# Designing a minibinder against a bacterial macro domain protein

The target is a bacterial macro domain-containing protein, possibly a single domain of a longer chain. Its binding site is made mostly of loops, where acidic side chains lie among exposed hydrophobic ones.

Target sequence: MISISYGNLLEARAEALVNAVNIVGVMGKGIALAFKERFPKNYRLYAAACKVREVRTGQMFVTVVRELGDPHWIVNFPTKQHWRAPSRMEWIVDGLHDLRRLLIEQMVASVAIPALGAGNGGLPWAAVREQIELALGDLEIDILLFAPME

Starting binder, a helical design of 92 residues: MRAIRRFNRYLYREFVRLFRRAQEQGNPALEQLIVRRYRQARAQLRQVLELAFEIDRDGGSRRGSRRFERRFASVIERANRQIRELERMLDQ

Modelled complex:
Amino acid sequence: MISISYGNLLEARAEALVNAVNIVGVMGKGIALAFKERFPKNYRLYAAACKVREVRTGQMFVTVVRELGDPHWIVNFPTKQHWRAPSRMEWIVDGLHDLRRLLIEQMVASVAIPALGAGNGGLPWAAVREQIELALGDLEIDILLFAPME
Amino acid sequence: MRAIRRFNRYLYREFVRLFRRAQEQGNPALEQLIVRRYRQARAQLRQVLELAFEIDRDGGSRRGSRRFERRFASVIERANRQIRELERMLDQ
């Protein structure tokens, strides 16, 4: 079940938190900066993976925060090729297919998802929301979808 | 598949609650036991999920469905027993 939420995704009670990232290894502003500050180990692993070009649009980069508790997973979802460049819907759609695979394979009970590509990425929120609902709406898990501010 | 996902959500929530209680008591041995029990229960539930996919590939036979139901019921009962036992330990 997908529910719309507002406010701070990092305070969500969910097994997995999704972080919108680029593939060059910078978490410099917005929610990504908050993730860097809150989960420094996730940032270090993400940045190292970017240096060796192992982070790509269409694929999740996943880290573990703790053995048991909220969150257990940080799911870094690439929405941009570079932090100054816009998002492309194809990267969101491809990424959502991989996110779906991950949620099923890892038996994830709940996930908090940001407005993938709709904030700094420039994609229309209604279109992004529609793609999220198409890809994940049939899953019988708790999905907290965080709408863009305003 | 819906029932398995619903029980998975319940299982996760209950074990997180028990783990937090053990942390609040400052009881690292009980913390480790709760993690081990959760991993065991999750592994058993994953096996039930795999069985459900296998039965679906084979056309959903009546015999396969009864085997699935027995295994799922067994996993549910075992998990609930573990939760009650852990809760009693935390209450002491």
């Amino acid at each position: 079940m997908i529910s719309i939420s507002y406010g701070n995704l990092l305070e969500a009670r969910a097994e997995a938190l999704v972080n919108a990232v680029n593939i060059v290894g910078v978490m410099g502003k917005g929610i990504a900066l908050a993730f860097k500050e809150r989960f420094p180990k996730n940032y270090r692993l993400y940045a190292a993976a970017c240096k060796v070009r192992e982070v790509r649009t269409g694929q999740m980069f996943v880290t573990v925060v703790r053995e048991l508790g909220d969150p257990h997973w940080i799911v870094n979802f690439p929405t941009k090729q570079h932090w100054r460049a816009p998002s492309r819907m194809e990267w969101i759609v491809d990424g959502l297919h991989d996110l779906r695979r991950l949620l099923i394979e890892q038996m994830v009970a709940s996930v908090a998802i940001p407005a993938l590509g709709a904030g700094n990425g420039g994609l229309p929120w209604a279109a992004v929301r529609e793609q999220i609902e198409l890809a994940l709406g049939d899953l019988e898990i708790d999905i907290l979808l965080f709408a863009p501010m305003e | 598949m819906r029932a398995i996902r619903r029980f998975n959500r319940y299982l996760y929530r209950e074990f997180v609650r028990l783990f937090r209680r053990a942390q609040e008591q400052g009881n690292p041995a009980l913390e480790q036991l709760i993690v081990r029990r959760y991993r065991q229960a999750r592994a058993q539930l994953r096996q039930v999920l795999e069985l459900a996919f296998e039965i679906d590939r084979d056309g959903g036979s009546r015999r396969g469905s009864r085997r699935f139901e027995r295994r799922f019921a067994s996993v549910i009962e075992r998990a609930n027993r573990q939760i009650r036992e852990l809760e009693r330990m935390l209450d002491q």

All structures and outcomes here are computed, by evaluating the interface in predicted complexes, and none is measured. Each step tests a mutation on the template, meaning the best design so far.

## Step 1: R46→A

Q: What happens with R46→A in binder helix 2?

A: It comes out behind in the prediction. Arginine hydrogen-bonds to the backbone of target E105 and rests against target M107, whereas alanine only grazes M107. Binder V35 also loses contact with target E67. These losses probably explain the setback, and R46 stays.

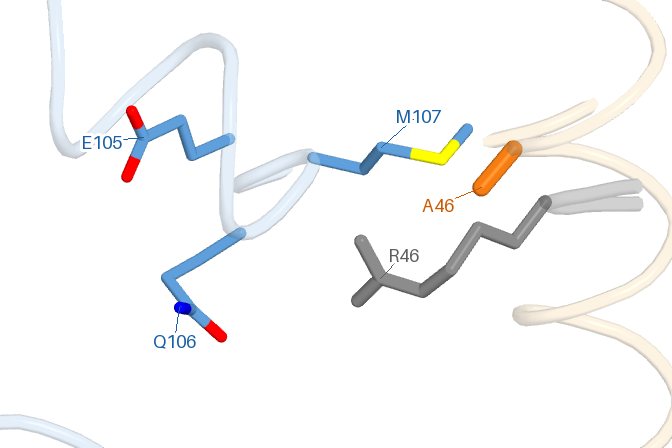
R46→A beside target E105, Q106 and M107, with the old side chain in gray, the new one in orange and target residues in blue. Only one of the repeated predictions is pictured each time, with dashes for its possible hydrogen bonds; the description keeps to bonds found in a majority of the models.

## Step 2: Y12→F

Q: How does Y12→F, in binder helix 1, compare with the template?

A: The mutation is computed to be strongly unfavorable. Tyrosine lies against target E15 and A109 and hydrogen-bonds to target D70 and the G69 backbone. Phenylalanine lacks the hydroxyl, which suggests those bonds matter, but its placement is too uncertain to say which contacts survive. Y12 stays.

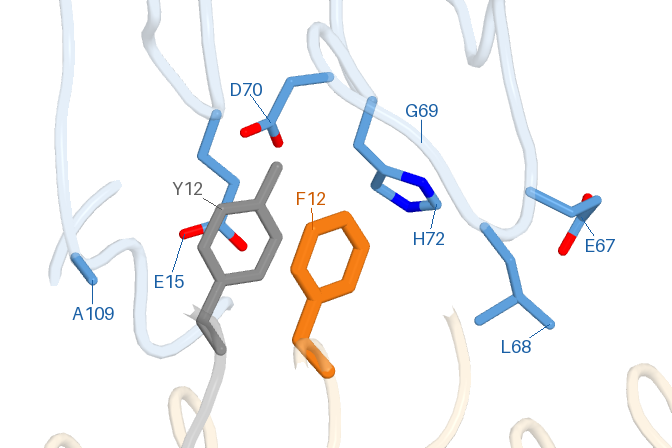
Y12→F among target residues including E15, G69, D70 and A109.

## Step 3: V35→G

Q: What does V35→G do in binder helix 2?

A: The design falls behind in the prediction, so valine is retained. Valine sits against target E67 and L68, which glycine hardly reaches. A new salt bridge from binder R6 to target E140 evidently does not compensate. Glycine also tends to destabilize helices, which may contribute.

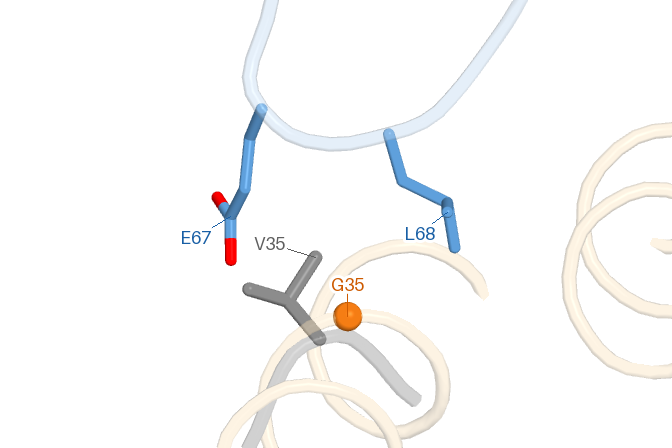
V35→G next to target E67 and L68.

## Step 4: R13→V

Q: How does R13→V fare in binder helix 1?

A: It comes out far behind in the prediction and is dropped. Binder R13 forms a salt bridge with target D142, while the short, uncharged valine finds no lasting partner. Binder V35 also loses touch with target L68. The missing charge pair is the likeliest cause.

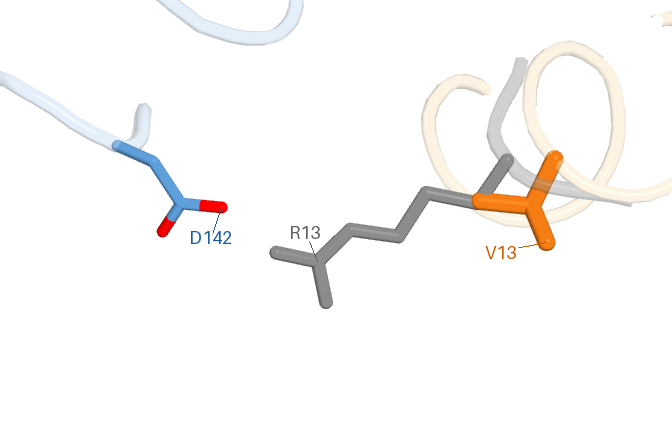
Binder R13→V with target D142.

## Step 5: R42→N

Q: What follows from R42→N in binder helix 2?

A: The computed effect is strongly unfavorable, and the template stands. Arginine hydrogen-bonds to the backbone of target Q106, but asparagine merely brushes target M107. Elsewhere, binder R9, F15 and R46 gain contacts with target A109, L68 and Q106, respectively, while binder Y12 loses target A109. The position seems to need length, positive charge or both.

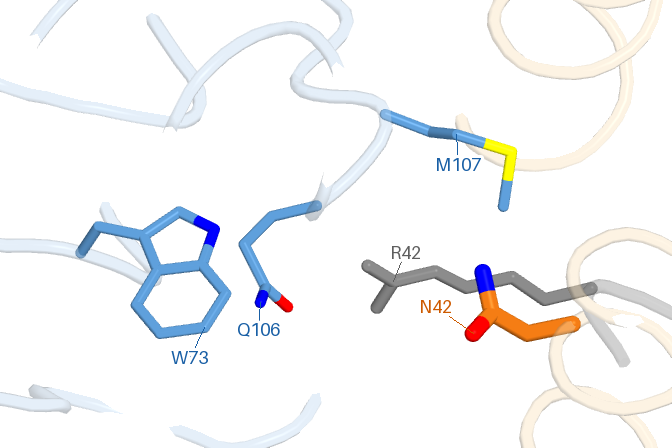
R42→N near target W73, Q106 and M107.

## Step 6: R9→M

Q: Where does R9→M, in binder helix 1, leave the design?

A: It is about level in the prediction, and the mutation is not kept. Methionine gives up arginine's salt bridge to target D142, but still touches that residue and adds target A109. Nonpolar contact may offset the lost charge pair.

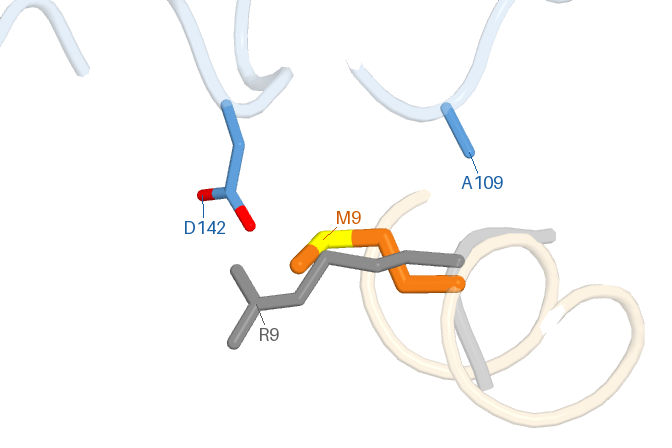
R9→M beside target A109 and D142.

## Step 7: R5→E

Q: What is the effect of R5→E, a charge reversal in binder helix 1?

A: It is computed to be roughly neutral, so R5 remains. Both side chains lie against target E140, and glutamate adds a hydrogen bond to its backbone. Binder R9 also gains contact with target A109 and I141. Placing a negative charge beside an acidic loop may cancel these gains.

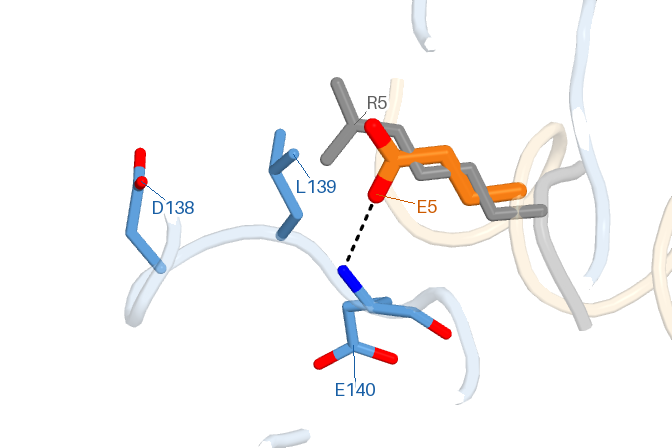
R5→E with target D138, L139 and E140.

## Step 8: N8→R

Q: How does the design respond to N8→R in binder helix 1?

A: It ends up behind in the prediction, and N8 stays. Arginine preserves asparagine's contact and backbone hydrogen bond with target M107, and adds a salt bridge to target E15. Binder R9, F15 and R42 gain contacts too. However, binder Y12 loses target A109, binder V35 loses target L68, and binder R46 loses its bond to target E105. The larger side chain may unsettle the wider fit.

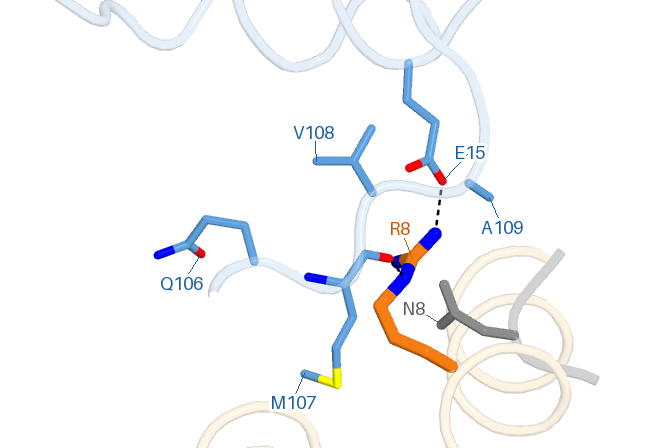
N8→R among target residues including E15, M107 and A109.

## Step 9: R9→Y

Q: What does an aromatic ring do in binder helix 1, with R9→Y?

A: The prediction is essentially unchanged, and the template keeps R9. Like methionine, tyrosine touches target A109 and D142 without arginine's salt bridge. Binder R13 also gains a salt bridge to target D70. Position 9 appears to tolerate different large side chains.

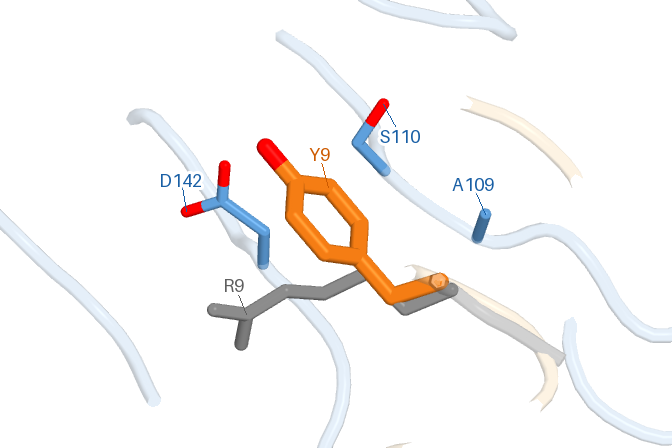
R9→Y near target A109, S110 and D142.

## Step 10: R42→K

Q: How does R42→K fare in binder helix 2?

A: It comes out ahead in the prediction and becomes the template. Lysine keeps the hydrogen bond to the backbone of target Q106. It adds a salt bridge to target E15, and both touches target M107 and bonds to its backbone. Unlike asparagine, it remains long and positive, and its compact tip may fit better than arginine's.

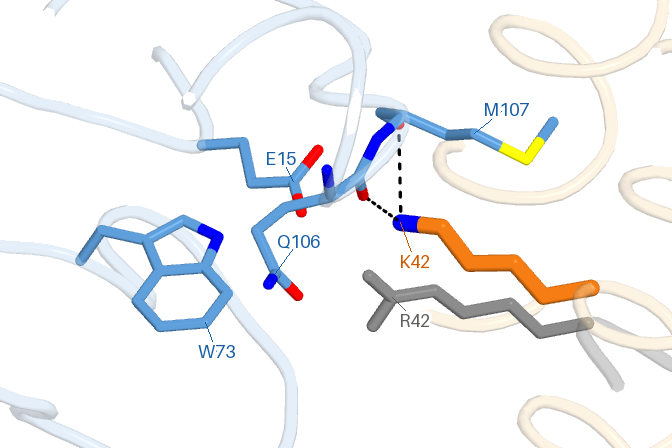
R42→K with target E15, W73, Q106 and M107.

## Step 11: R5→Q

Q: With binder K42 in place, what does R5→Q do in helix 1?

A: The mutation is computed to be favorable and joins the template. Glutamine keeps arginine's contact with target E140, hydrogen-bonds to its backbone and reaches target I141. Binder R6 gains contact with target E140, and binder R9 with target A109 and I141. Meanwhile, binder V16 loses target G69, and binder K42 loses its bond to target Q106.

Glutamate also bonds to that backbone without a net gain, so glutamine's neutrality may be the advantage, although the two are tested on different templates.

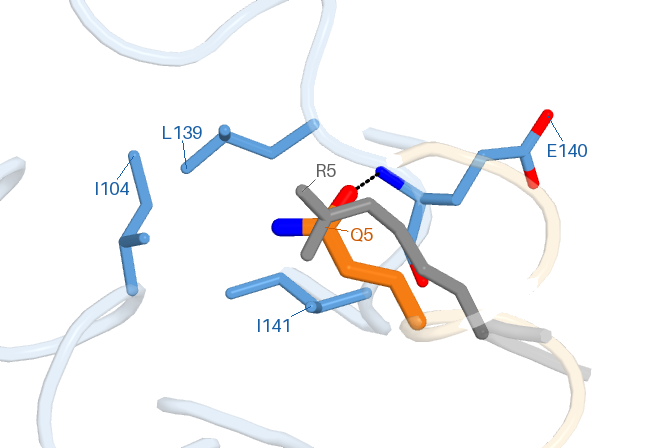
R5→Q beside target I104, L139, E140 and I141.

## Step 12: R20→A

Q: What comes of R20→A in binder helix 1?

A: The two designs roughly tie in the prediction, and R20 stays. Binder R20 sits near target R13, another positive charge. Alanine removes that pairing and makes no stable contact, while binder V16 regains target G69. Any repulsion from the arginine seems to cost little.

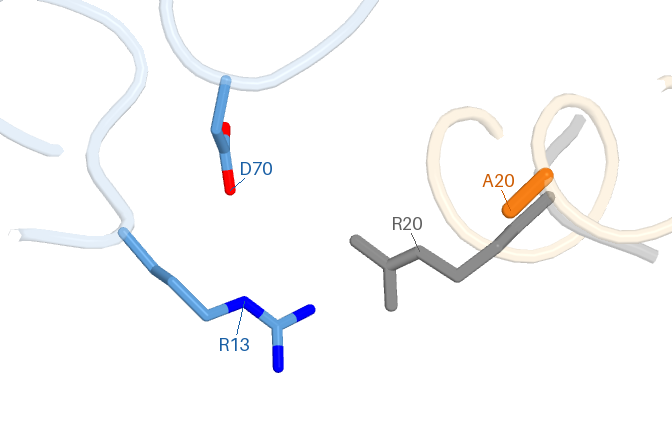
Binder R20→A near target R13 and D70.

## Step 13: R46→A

Q: How does R46→A in helix 2 fare on the template carrying Q5 and K42?

A: This time it is computed to be about neutral, and it is not adopted. As in step 1, alanine loses the backbone bond to target E105 and scarcely meets target M107, so the local contacts do not explain the difference. The two intervening mutations may make R46 less necessary, but neither can be credited alone.

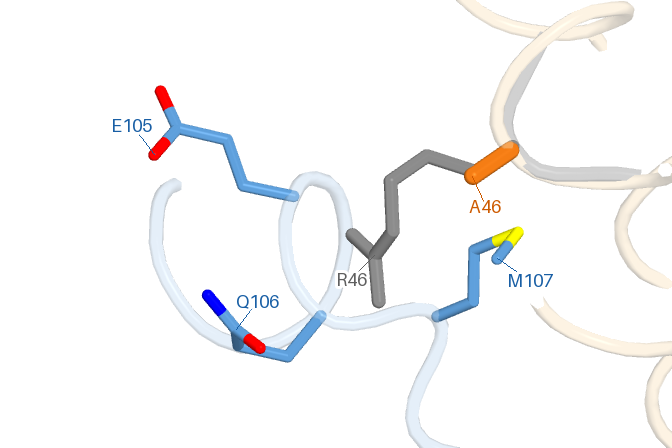
R46→A with target E105, Q106 and M107.

## Step 14: F72→L

Q: What happens with F72→L in binder helix 3?

A: It makes no clear difference in the prediction, and F72 is retained. Neither side chain has a persistent contact with the target, which probably explains the indifference.

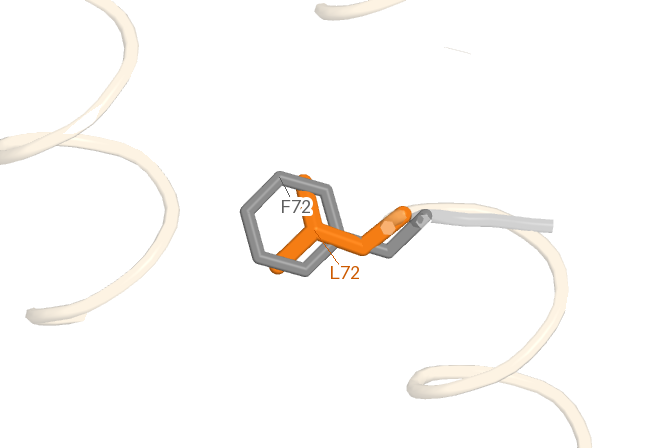
Binder F72→L, with no target residue close enough to be drawn.

## Step 15: L49→Q

Q: How does L49→Q, in binder helix 2, compare with the template?

A: It comes out about even in the prediction, so L49 stays. Glutamine maintains leucine's contact with target M107 and adds a hydrogen bond to the backbone of target I104. That bond may only repay the cost of moving a polar group out of water.

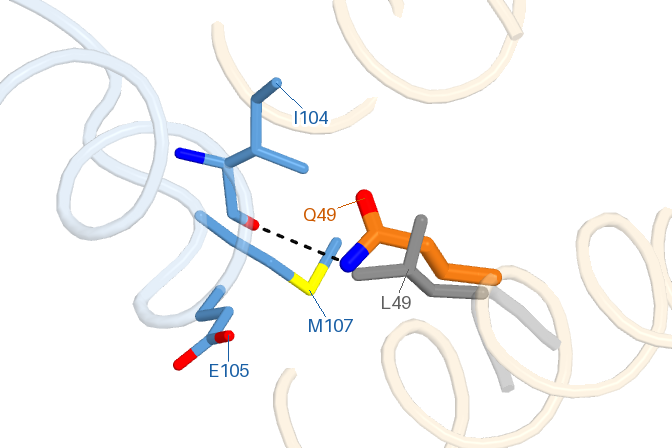
L49→Q beside target I104, E105 and M107.

## The resulting design

The best design carries R5→Q + R42→K. It comes out far ahead of the start in the prediction, and its interface is modelled with confidence.

Final sequence: MRAIQRFNRYLYREFVRLFRRAQEQGNPALEQLIVRRYRQAKAQLRQVLELAFEIDRDGGSRRGSRRFERRFASVIERANRQIRELERMLDQ

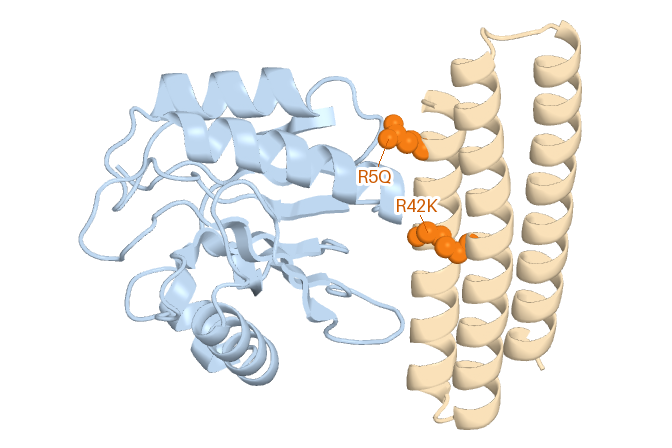
The final complex, with the target in pale blue, the binder in pale orange and the mutated side chains Q5 and K42 as orange spheres.

## What this target wants from a binder

On binder helix 1, the predictions favor tyrosine at 12 for hydrogen bonds to target G69 and D70, and arginine at 13 to pair with target D142. They also favor neutral amides that bond to the target backbone: glutamine at 5 for E140 and asparagine at 8 for M107.

On binder helix 2, they favor valine at 35 against target E67 and L68, and lysine at 42. In the final model, that lysine retains its contact and backbone bond with target M107, though its salt bridge to target E15 is no longer seen.

The changes to avoid in the binder, by these predictions, are above all Y12→F, R13→V and R42→N, followed by V35→G and N8→R. Binder positions 9, 20, 49 and 72 tolerate the substitutions tried, while the value of R46 depends on the template. An added salt bridge or hydrogen bond does not guarantee a predicted gain, so each needs weighing against what shifts elsewhere in the interface.